The target is a bacterial transcription activator effector binding domain-containing protein from Listeria.

Target sequence: MKIHEGSFVLTNVLSLKQTVDNEEWSDIAILLRNHVVTEGIYPVGPVVFEREQVEGEPNMGTYTFYVALNEKVELTEESEYEFDDIIAIPNAIYIRYSDLDGEITEAYNLLEQYALENQLQLAQNFFHVGLDVFGEMWFDIYAPIIGNDKDVDTYDQYE

Starting minibinder sequence: FSNMSAKELYLALEEMNNEERLKMIKEAIKEYEKDGNLKIFFILYYLFAMKKDLISEEEIELLAKFIDKYGYEAHEEMKKRQ

This is the structural model for those sequences.
Amino acid sequence: MKIHEGSFVLTNVLSLKQTVDNEEWSDIAILLRNHVVTEGIYPVGPVVFEREQVEGEPNMGTYTFYVALNEKVELTEESEYEFDDIIAIPNAIYIRYSDLDGEITEAYNLLEQYALENQLQLAQNFFHVGLDVFGEMWFDIYAPIIGNDKDVDTYDQYE
Amino acid sequence: FSNMSAKELYLALEEMNNEERLKMIKEAIKEYEKDGNLKIFFILYYLFAMKKDLISEEEIELLAKFIDKYGYEAHEEMKKRQ
């Protein structure tokens, strides 16, 4: 698995946040994709998700799922979804992960090791850009860069 | 194309030069138009959506037209199979 630098931007983004069993997240991603397909409206990219571990519940996660649409939609005030015109990650490192490459935690460790070696500070939550087509699972895992240790240390030397 | 995994096809596209890749994309579009193979649709869709840095401006424009033409019907068919 090789580390790349890049960015991504999503437009006309519908999102859904849910706390679910870690083995059930793909079912929710499929349901979201299928739910948005109506006359004239459809996804223009794969489902993207972030994950937060639920404290004290090792088998549970709080997932935020994102799908970019071909056009803006309007939500009712009762909707469990949120809509954003744009979601952008302007600077990140990313790794391509497939279930054939071993455990997903190895991909996270490689991203963290790369950041350590290059003096980068990463966001706590990573974006998973998934392609689950006909039983094949494939992720690009984006770790947003939020800082550089070198720049921070230089200023504090005078304190 | 129909006998390759999505990962294998995607990785093969990364190794191609612009001429080879454009030819393969055009052939993939024709195969989808003939057979309605959803695997081909979603690979081309992923390239357009997420990997614009790997493809040329001409390929982006070609895929944009392809997605606009077939996007709704392909997602409806996926929904029926799930």
């Amino acid at each position: 698995m090789k580390i790349h630098e890049g960015s991504f931007v999503l437009t006309n983004v519908l999102s859904l946040k849910q706390t679910v069993d870690n083995e059930e997240w793909s079912d929710i991603a499929i349901l979201l994709r299928n739910h948005v397909v109506t006359e004239g409206i459809y996804p223009v990219g794969p489902v993207v998700f972030e994950r937060e571990q639920v404290e004290g519940e090792p088998n549970m996660g709080t997932y935020t799922f994102y799908v970019a649409l071909n056009e803006k939609v309007e939500l009712t005030e009762e909707s469990e979804y949120e809509f954003d015109d744009i979601i952008a990650i302007p600077n990140a490192i990313y790794i391509r992960y497939s279930d054939l490459d071993g455990e997903i935690t190895e991909a996270y460790n490689l991203l963290e090791q790369y950041a350590l070696e290059n003096q980068l500070q990463l966001a706590q939550n990573f974006f998973h850009v998934g392609l689950d087509v006909f039983g094949e699972m494939w992720f690009d895992i984006y770790a947003p860069i939020i800082g550089n240790d070198k720049d921070v240390d230089t200023y504090d030397q005078y304190e | 194309f129909s006998n390759m995994s999505a990962k294998e096809l995607y990785l093969a596209l990364e190794e191609m030069n612009n001429e080879e890749r454009l030819k393969m994309i055009k052939e993939a579009i024709k195969e989808y138009e003939k057979d309605g193979n959803l695997k081909i649709f979603f690979i081309l869709y992923y390239l357009f959506a997420m990997k614009k840095d790997l493809i040329s401006e001409e390929e982006i424009e070609l895929l944009a037209k392809f997605i606009d033409k077939y996007g709704y019907e392909a997602h409806e068919e996926m929904k029926k199979r799930q």

All structures and binding outcomes here are computed predictions, not experimental measurements.

## Variant 1: Glu14Arg + Leu38Tyr

For the binder carrying Glu14Arg + Leu38Tyr, predicted association with the target is less favorable than for the parent, the best design so far and here the starting sequence. The edits reverse a charge on helix 1 and add an aromatic ring to helix 3. Neither design is placed reliably on the target, so contacts cannot explain the result.

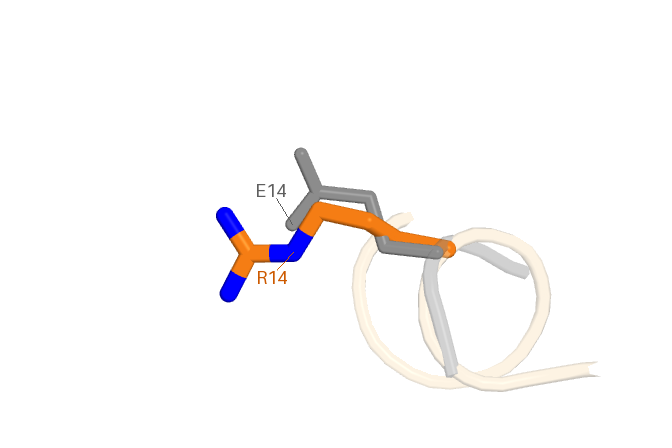
Glu14Arg, with the old binder laid onto the new pose, the old side chain in gray and the new in orange; target residues, blue in close-ups, are too distant to appear. Each close-up shows one of several predicted models, with close polar atoms joined by dashes; the text counts only contacts that most of the models share.

## Variant 2: His75Gln

Were the binder to take on His75Gln, the expected result would be weaker binding. An amide replaces the imidazole ring on helix 4, but the binding mode is uncertain with either side chain. The parent keeps His75.

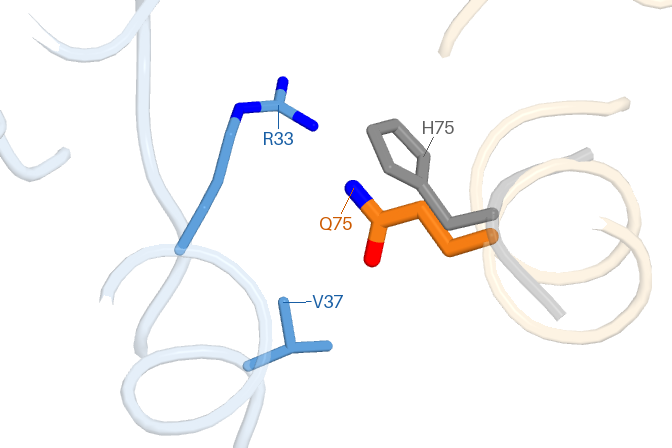
His75Gln near target Arg33 and Val37, with the old binder laid onto the new pose.

## Variant 3: Glu76Ile

Carrying Glu76Ile, the binder is predicted to bind about as well as the parent. Trading an acid on helix 4 for a branched hydrophobic group leaves the pose unresolved, and the edit is not kept.

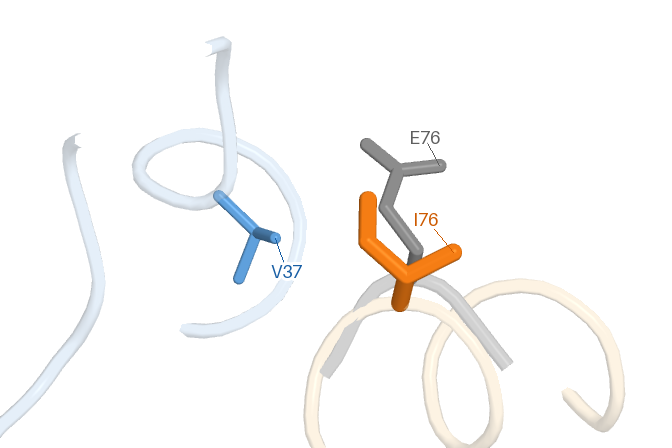
Glu76Ile beside target Val37.

## Variant 4: Glu14Lys

The Glu14Lys variant is modelled as a looser binder than the parent and is dropped. There are no dependable contacts to compare. Both variants with a basic residue at binder position 14 fare worse, which suggests that positive charge is unwelcome there.

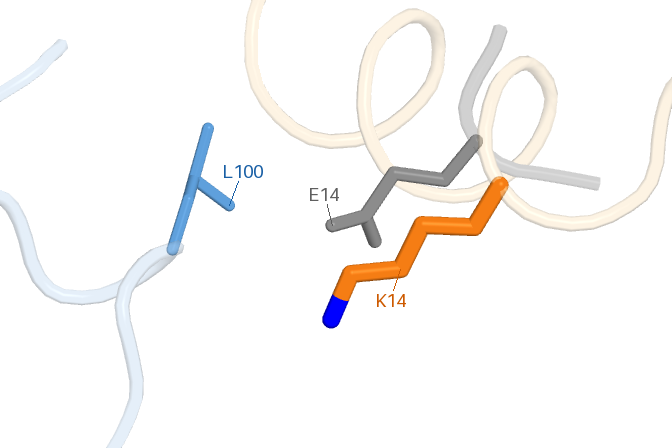
Glu14Lys near target Leu100, with the old binder superposed on the new pose.

## Variant 5: Tyr46Lys

The complex between the target and the Tyr46Lys variant is predicted to be less tight than the parent's, so the tyrosine stays. Replacing a broad ring on helix 3 with a flexible, charged chain may remove useful packing, though neither pose is certain enough to show this.

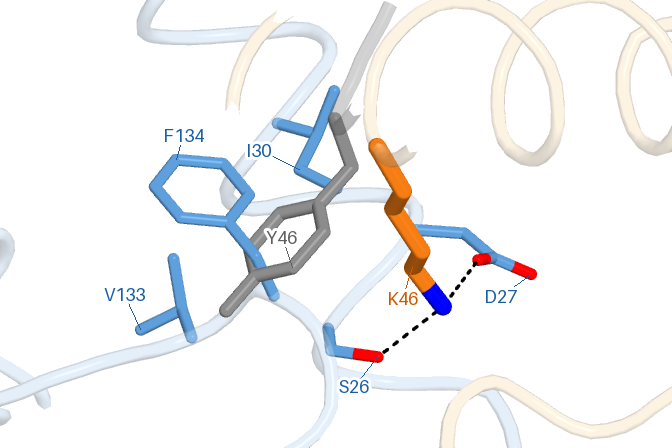
Tyr46Lys with target Ser26, Asp27, Ile30, Val133 and Phe134, the old binder overlaid on the new pose.

## Variant 6: Leu11Glu

With Leu11Glu, computed association is more favorable than for the parent. The binder now has a well-defined pose, in which Glu11 on helix 1 forms a salt bridge with target Arg96. Leucine cannot make this charge pair, which plausibly helps position the helix. This variant becomes the parent.

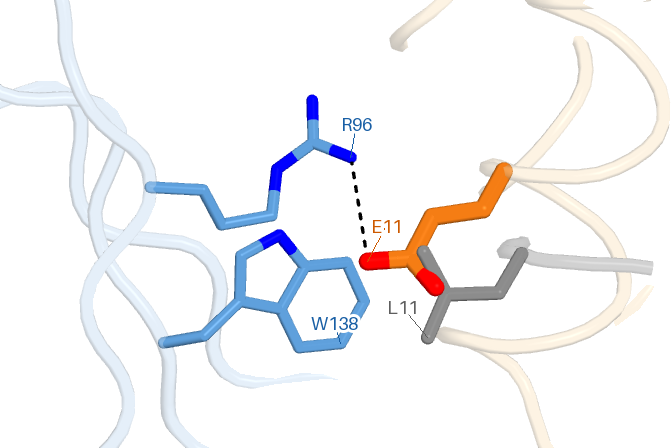
Leu11Glu beside target Arg96 and Trp138.

## Variant 7: Tyr45Glu + Tyr72Gln

Taking on Tyr45Glu + Tyr72Gln brings a large predicted improvement in binding, and both edits are carried forward. On binder helix 3, Tyr45 lies against target Pro43, Val44 and Gly45 and hydrogen bonds to their backbone. Glu45 retains the packing on Val44 and Gly45 and the bond to Gly45. On helix 4, Tyr72 covers target Val37, Thr38, Gly40 and Tyr42 and bonds to the Glu39 backbone, whereas Gln72 touches only Tyr42.

Elsewhere, binder Tyr46 gains a hydrogen bond to the backbone of target Val129, and binder Phe48 and Ile67 reach target Val44, while binder Lys51 loses its salt bridge with target Asp140. The smaller side chains may let the helices seat better, but neither edit can be credited alone.

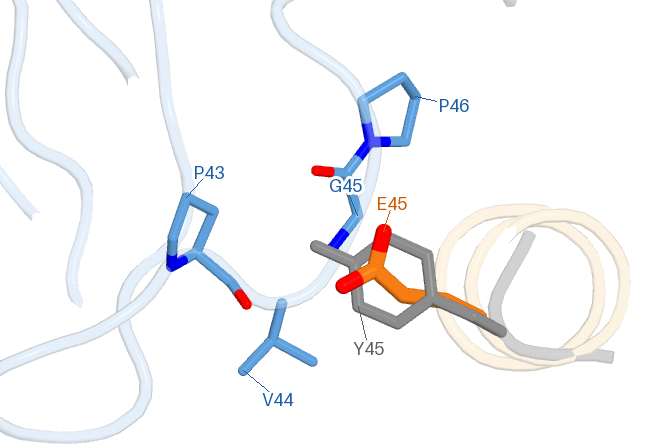
Tyr45Glu against target Pro43, Val44, Gly45 and Pro46.

## Variant 8: Glu11Asp + Gln72Tyr

Carrying Glu11Asp + Gln72Tyr, the binder is expected to differ little from the parent, which is retained. The shorter Asp11 still pairs with target Arg96, and Tyr72 again spreads over target Val37, Thr38, Gly40 and Tyr42. Among other shifts, binder Lys51 regains its bridge to target Asp140, while binder Lys79 leaves target Val37 and Thr38. The gains and losses may cancel.

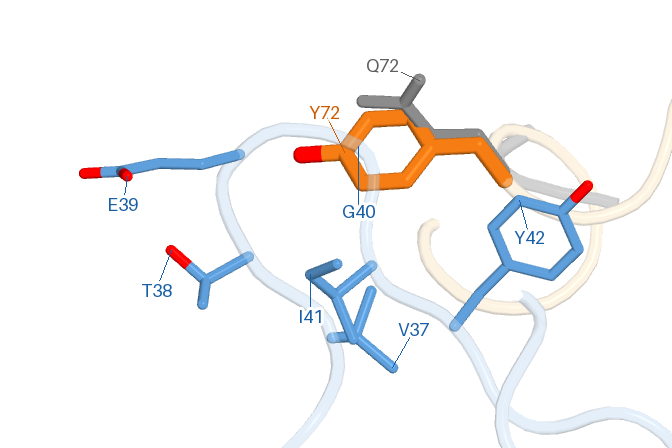
Gln72Tyr beside the target stretch from Val37 to Tyr42.

## Variant 9: Glu45Gln

Glu45Gln leaves predicted binding on par with the parent and is not adopted. Like the acid, the amide rests on target Val44 and Gly45 and hydrogen bonds to the Gly45 backbone. This loop therefore seems not to require a negative charge at binder position 45.

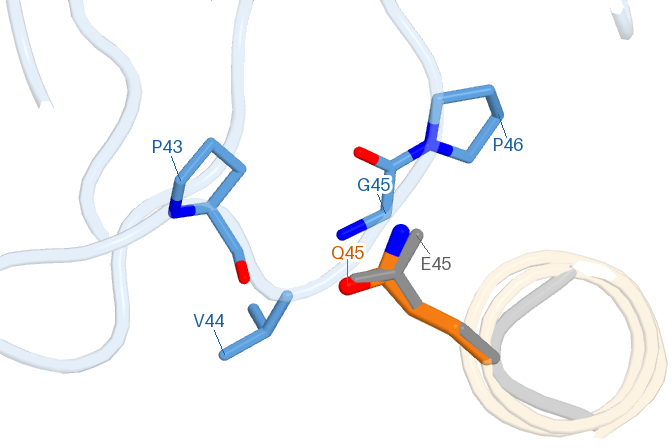
Glu45Gln with target Pro43, Val44, Gly45 and Pro46.

## Variant 10: Lys39Glu

The Lys39Glu complex is modelled as about as tight as the parent's, and the parent stands. This helix 3 side chain shifts from target Val133 to Phe134, both nonpolar neighbors with little reason to prefer either charge. Binder Lys51 gains a salt bridge with target Asp140 as binder Glu11 loses its own with target Arg96, possibly an even trade.

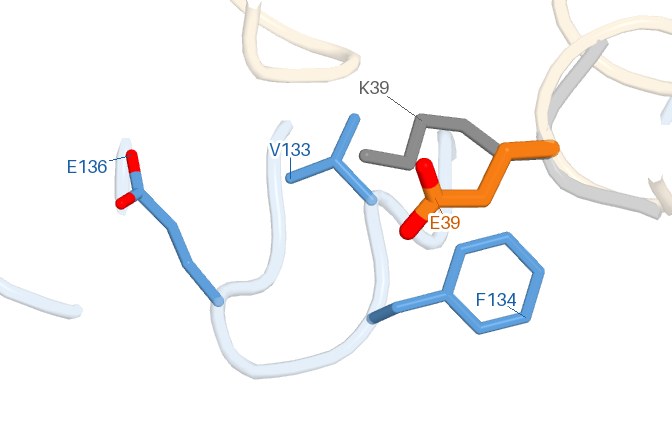
Lys39Glu near target Val133, Phe134 and Glu136.

## Variant 11: Tyr10Leu

For the binder carrying Tyr10Leu, association is predicted to be favored over the parent's. Tyr10 on helix 1 contacts target Arg96 and Trp138, while Leu10 meets only the tryptophan. Binder Tyr46 now also reaches Trp138, and binder Lys39 meets target Phe134.

A compact hydrophobic residue may allow better packing around the indole ring. That apparently outweighs lost contacts with target Ser7 and Phe134 from binder Asp53 and Arg81, and the approach of binder Glu14 to the like-charged target Asp140. This variant becomes the parent.

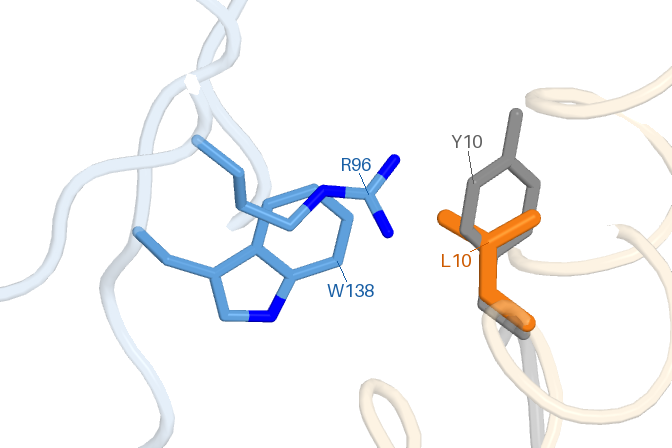
Tyr10Leu beside target Arg96 and Trp138.

## Variant 12: Lys7Ser

Were the binder to take on Lys7Ser, computed binding would stay about the same. Lys7 on helix 1 lies along target Arg96 and Trp138. Ser7 keeps the tryptophan contact and hydrogen bonds to target Glu136 through both backbone and side chain, perhaps offsetting the loss of the bridge from binder Glu11 to Arg96. The edit is not kept.

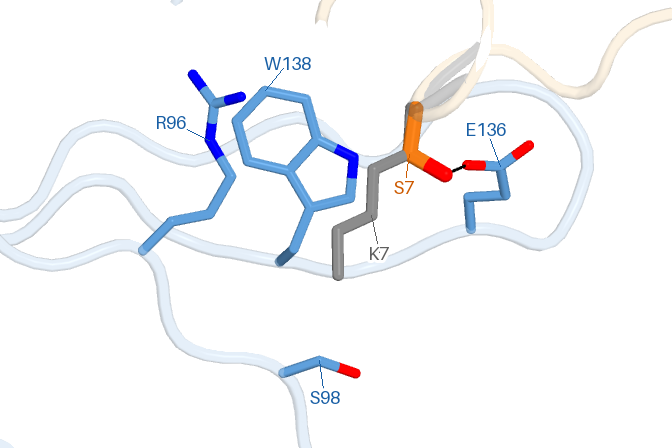
Lys7Ser among target Arg96, Ser98, Glu136 and Trp138.

## Variant 13: Glu14Asp

The Glu14Asp variant is predicted to bind more loosely than the parent and is set aside. Asp14 preserves the salt bridge with target Arg96 and avoids the close approach to target Asp140. However, binder Glu11 loses Arg96, and binder Ile43 and Tyr46 come away from target Leu131. The shorter acid may shift the binder at a cost that a new bridge from its Lys7 to target Asp101 does not repay.

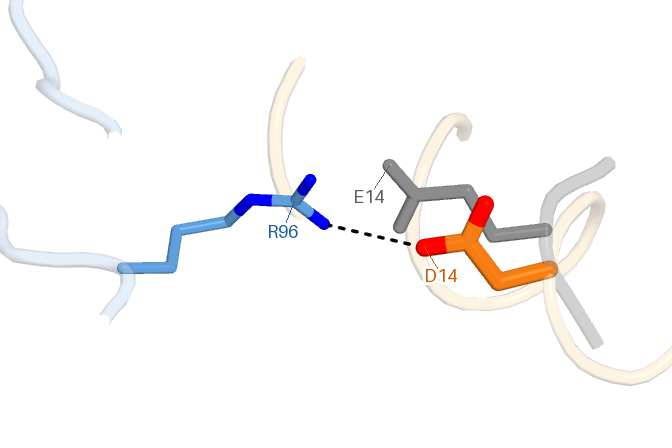
Glu14Asp beside target Arg96.

## Variant 14: Lys7Ser + Gln72Tyr

With Lys7Ser + Gln72Tyr, expected binding is level with the parent, and neither edit is adopted. Ser7 again bonds to target Glu136 while binder Glu11 loses its salt bridge. Tyr72 adds target Val37 and Gly40 to the Tyr42 contact that glutamine makes, but the wider coverage brings no evident net benefit.

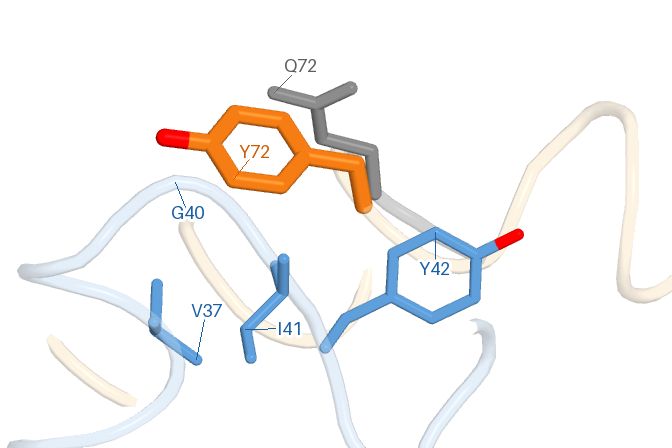
Gln72Tyr with target Val37, Gly40, Ile41 and Tyr42.

## Variant 15: His75Ile

The complex with the His75Ile variant is computed to be less tight than the parent's, so histidine stays. Both side chains fit against target Val37, Tyr42 and Pro43, but only histidine hydrogen bonds to the Pro43 backbone. Binder helix 3 also loses contacts with target Val129, Leu131 and Phe134. Since polar glutamine fares poorly here too, albeit in the starting design, the site may need ring shape and hydrogen bonding together.

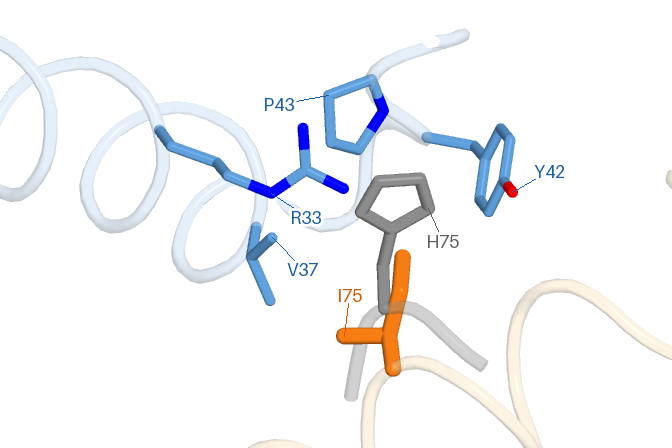
His75Ile among target Arg33, Val37, Tyr42 and Pro43.

## Final design

The best design is variant 11, which carries Tyr10Leu + Leu11Glu + Tyr45Glu + Tyr72Gln. It is predicted to bind far better than the start, with a confidently modelled interface.

Final sequence: FSNMSAKELLEALEEMNNEERLKMIKEAIKEYEKDGNLKIFFILEYLFAMKKDLISEEEIELLAKFIDKYGQEAHEEMKKRQ

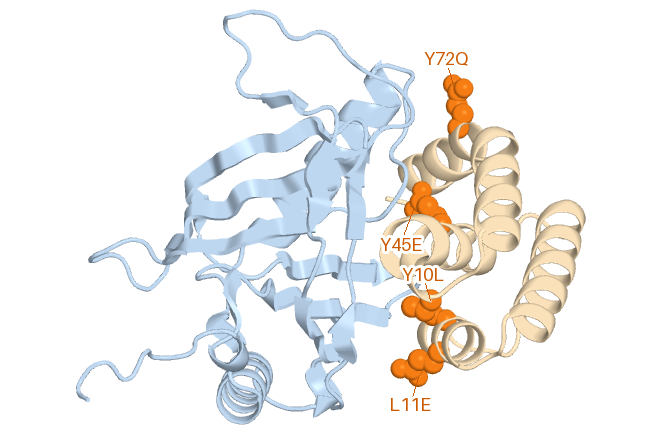
The whole final complex, with the target pale blue, the binder pale orange and side chains that differ from the start as orange spheres.

## What the target wants

On binder helix 1, the predictions favor leucine over tyrosine at position 10, against target Trp138, and acids at 11 and 14, facing target Arg96. Position 11 appears to accept either acid, and some variants lose its bridge without net cost. Position 14 prefers glutamate.

On helix 3, they favor keeping Tyr46, which contacts target Pro46, Val129, Leu131 and Trp138 and hydrogen bonds to Asp140 and the Val129 backbone. Binder Phe42, Ile43, Phe48 and Met50 add hydrophobic packing, and Lys51 pairs with target Asp140, though no edit tests these. Glutamate and glutamine serve equally at binder position 45, beside target Val44 and Gly45.

On helix 4, they favor His75, bonded to the backbone of target Pro43. Binder positions 7, 39 and 72 tolerate the alternatives tried. For predicted binding, the choices to avoid are a basic residue or a shorter acid at 14, lysine at 46, and glutamine or isoleucine at 75.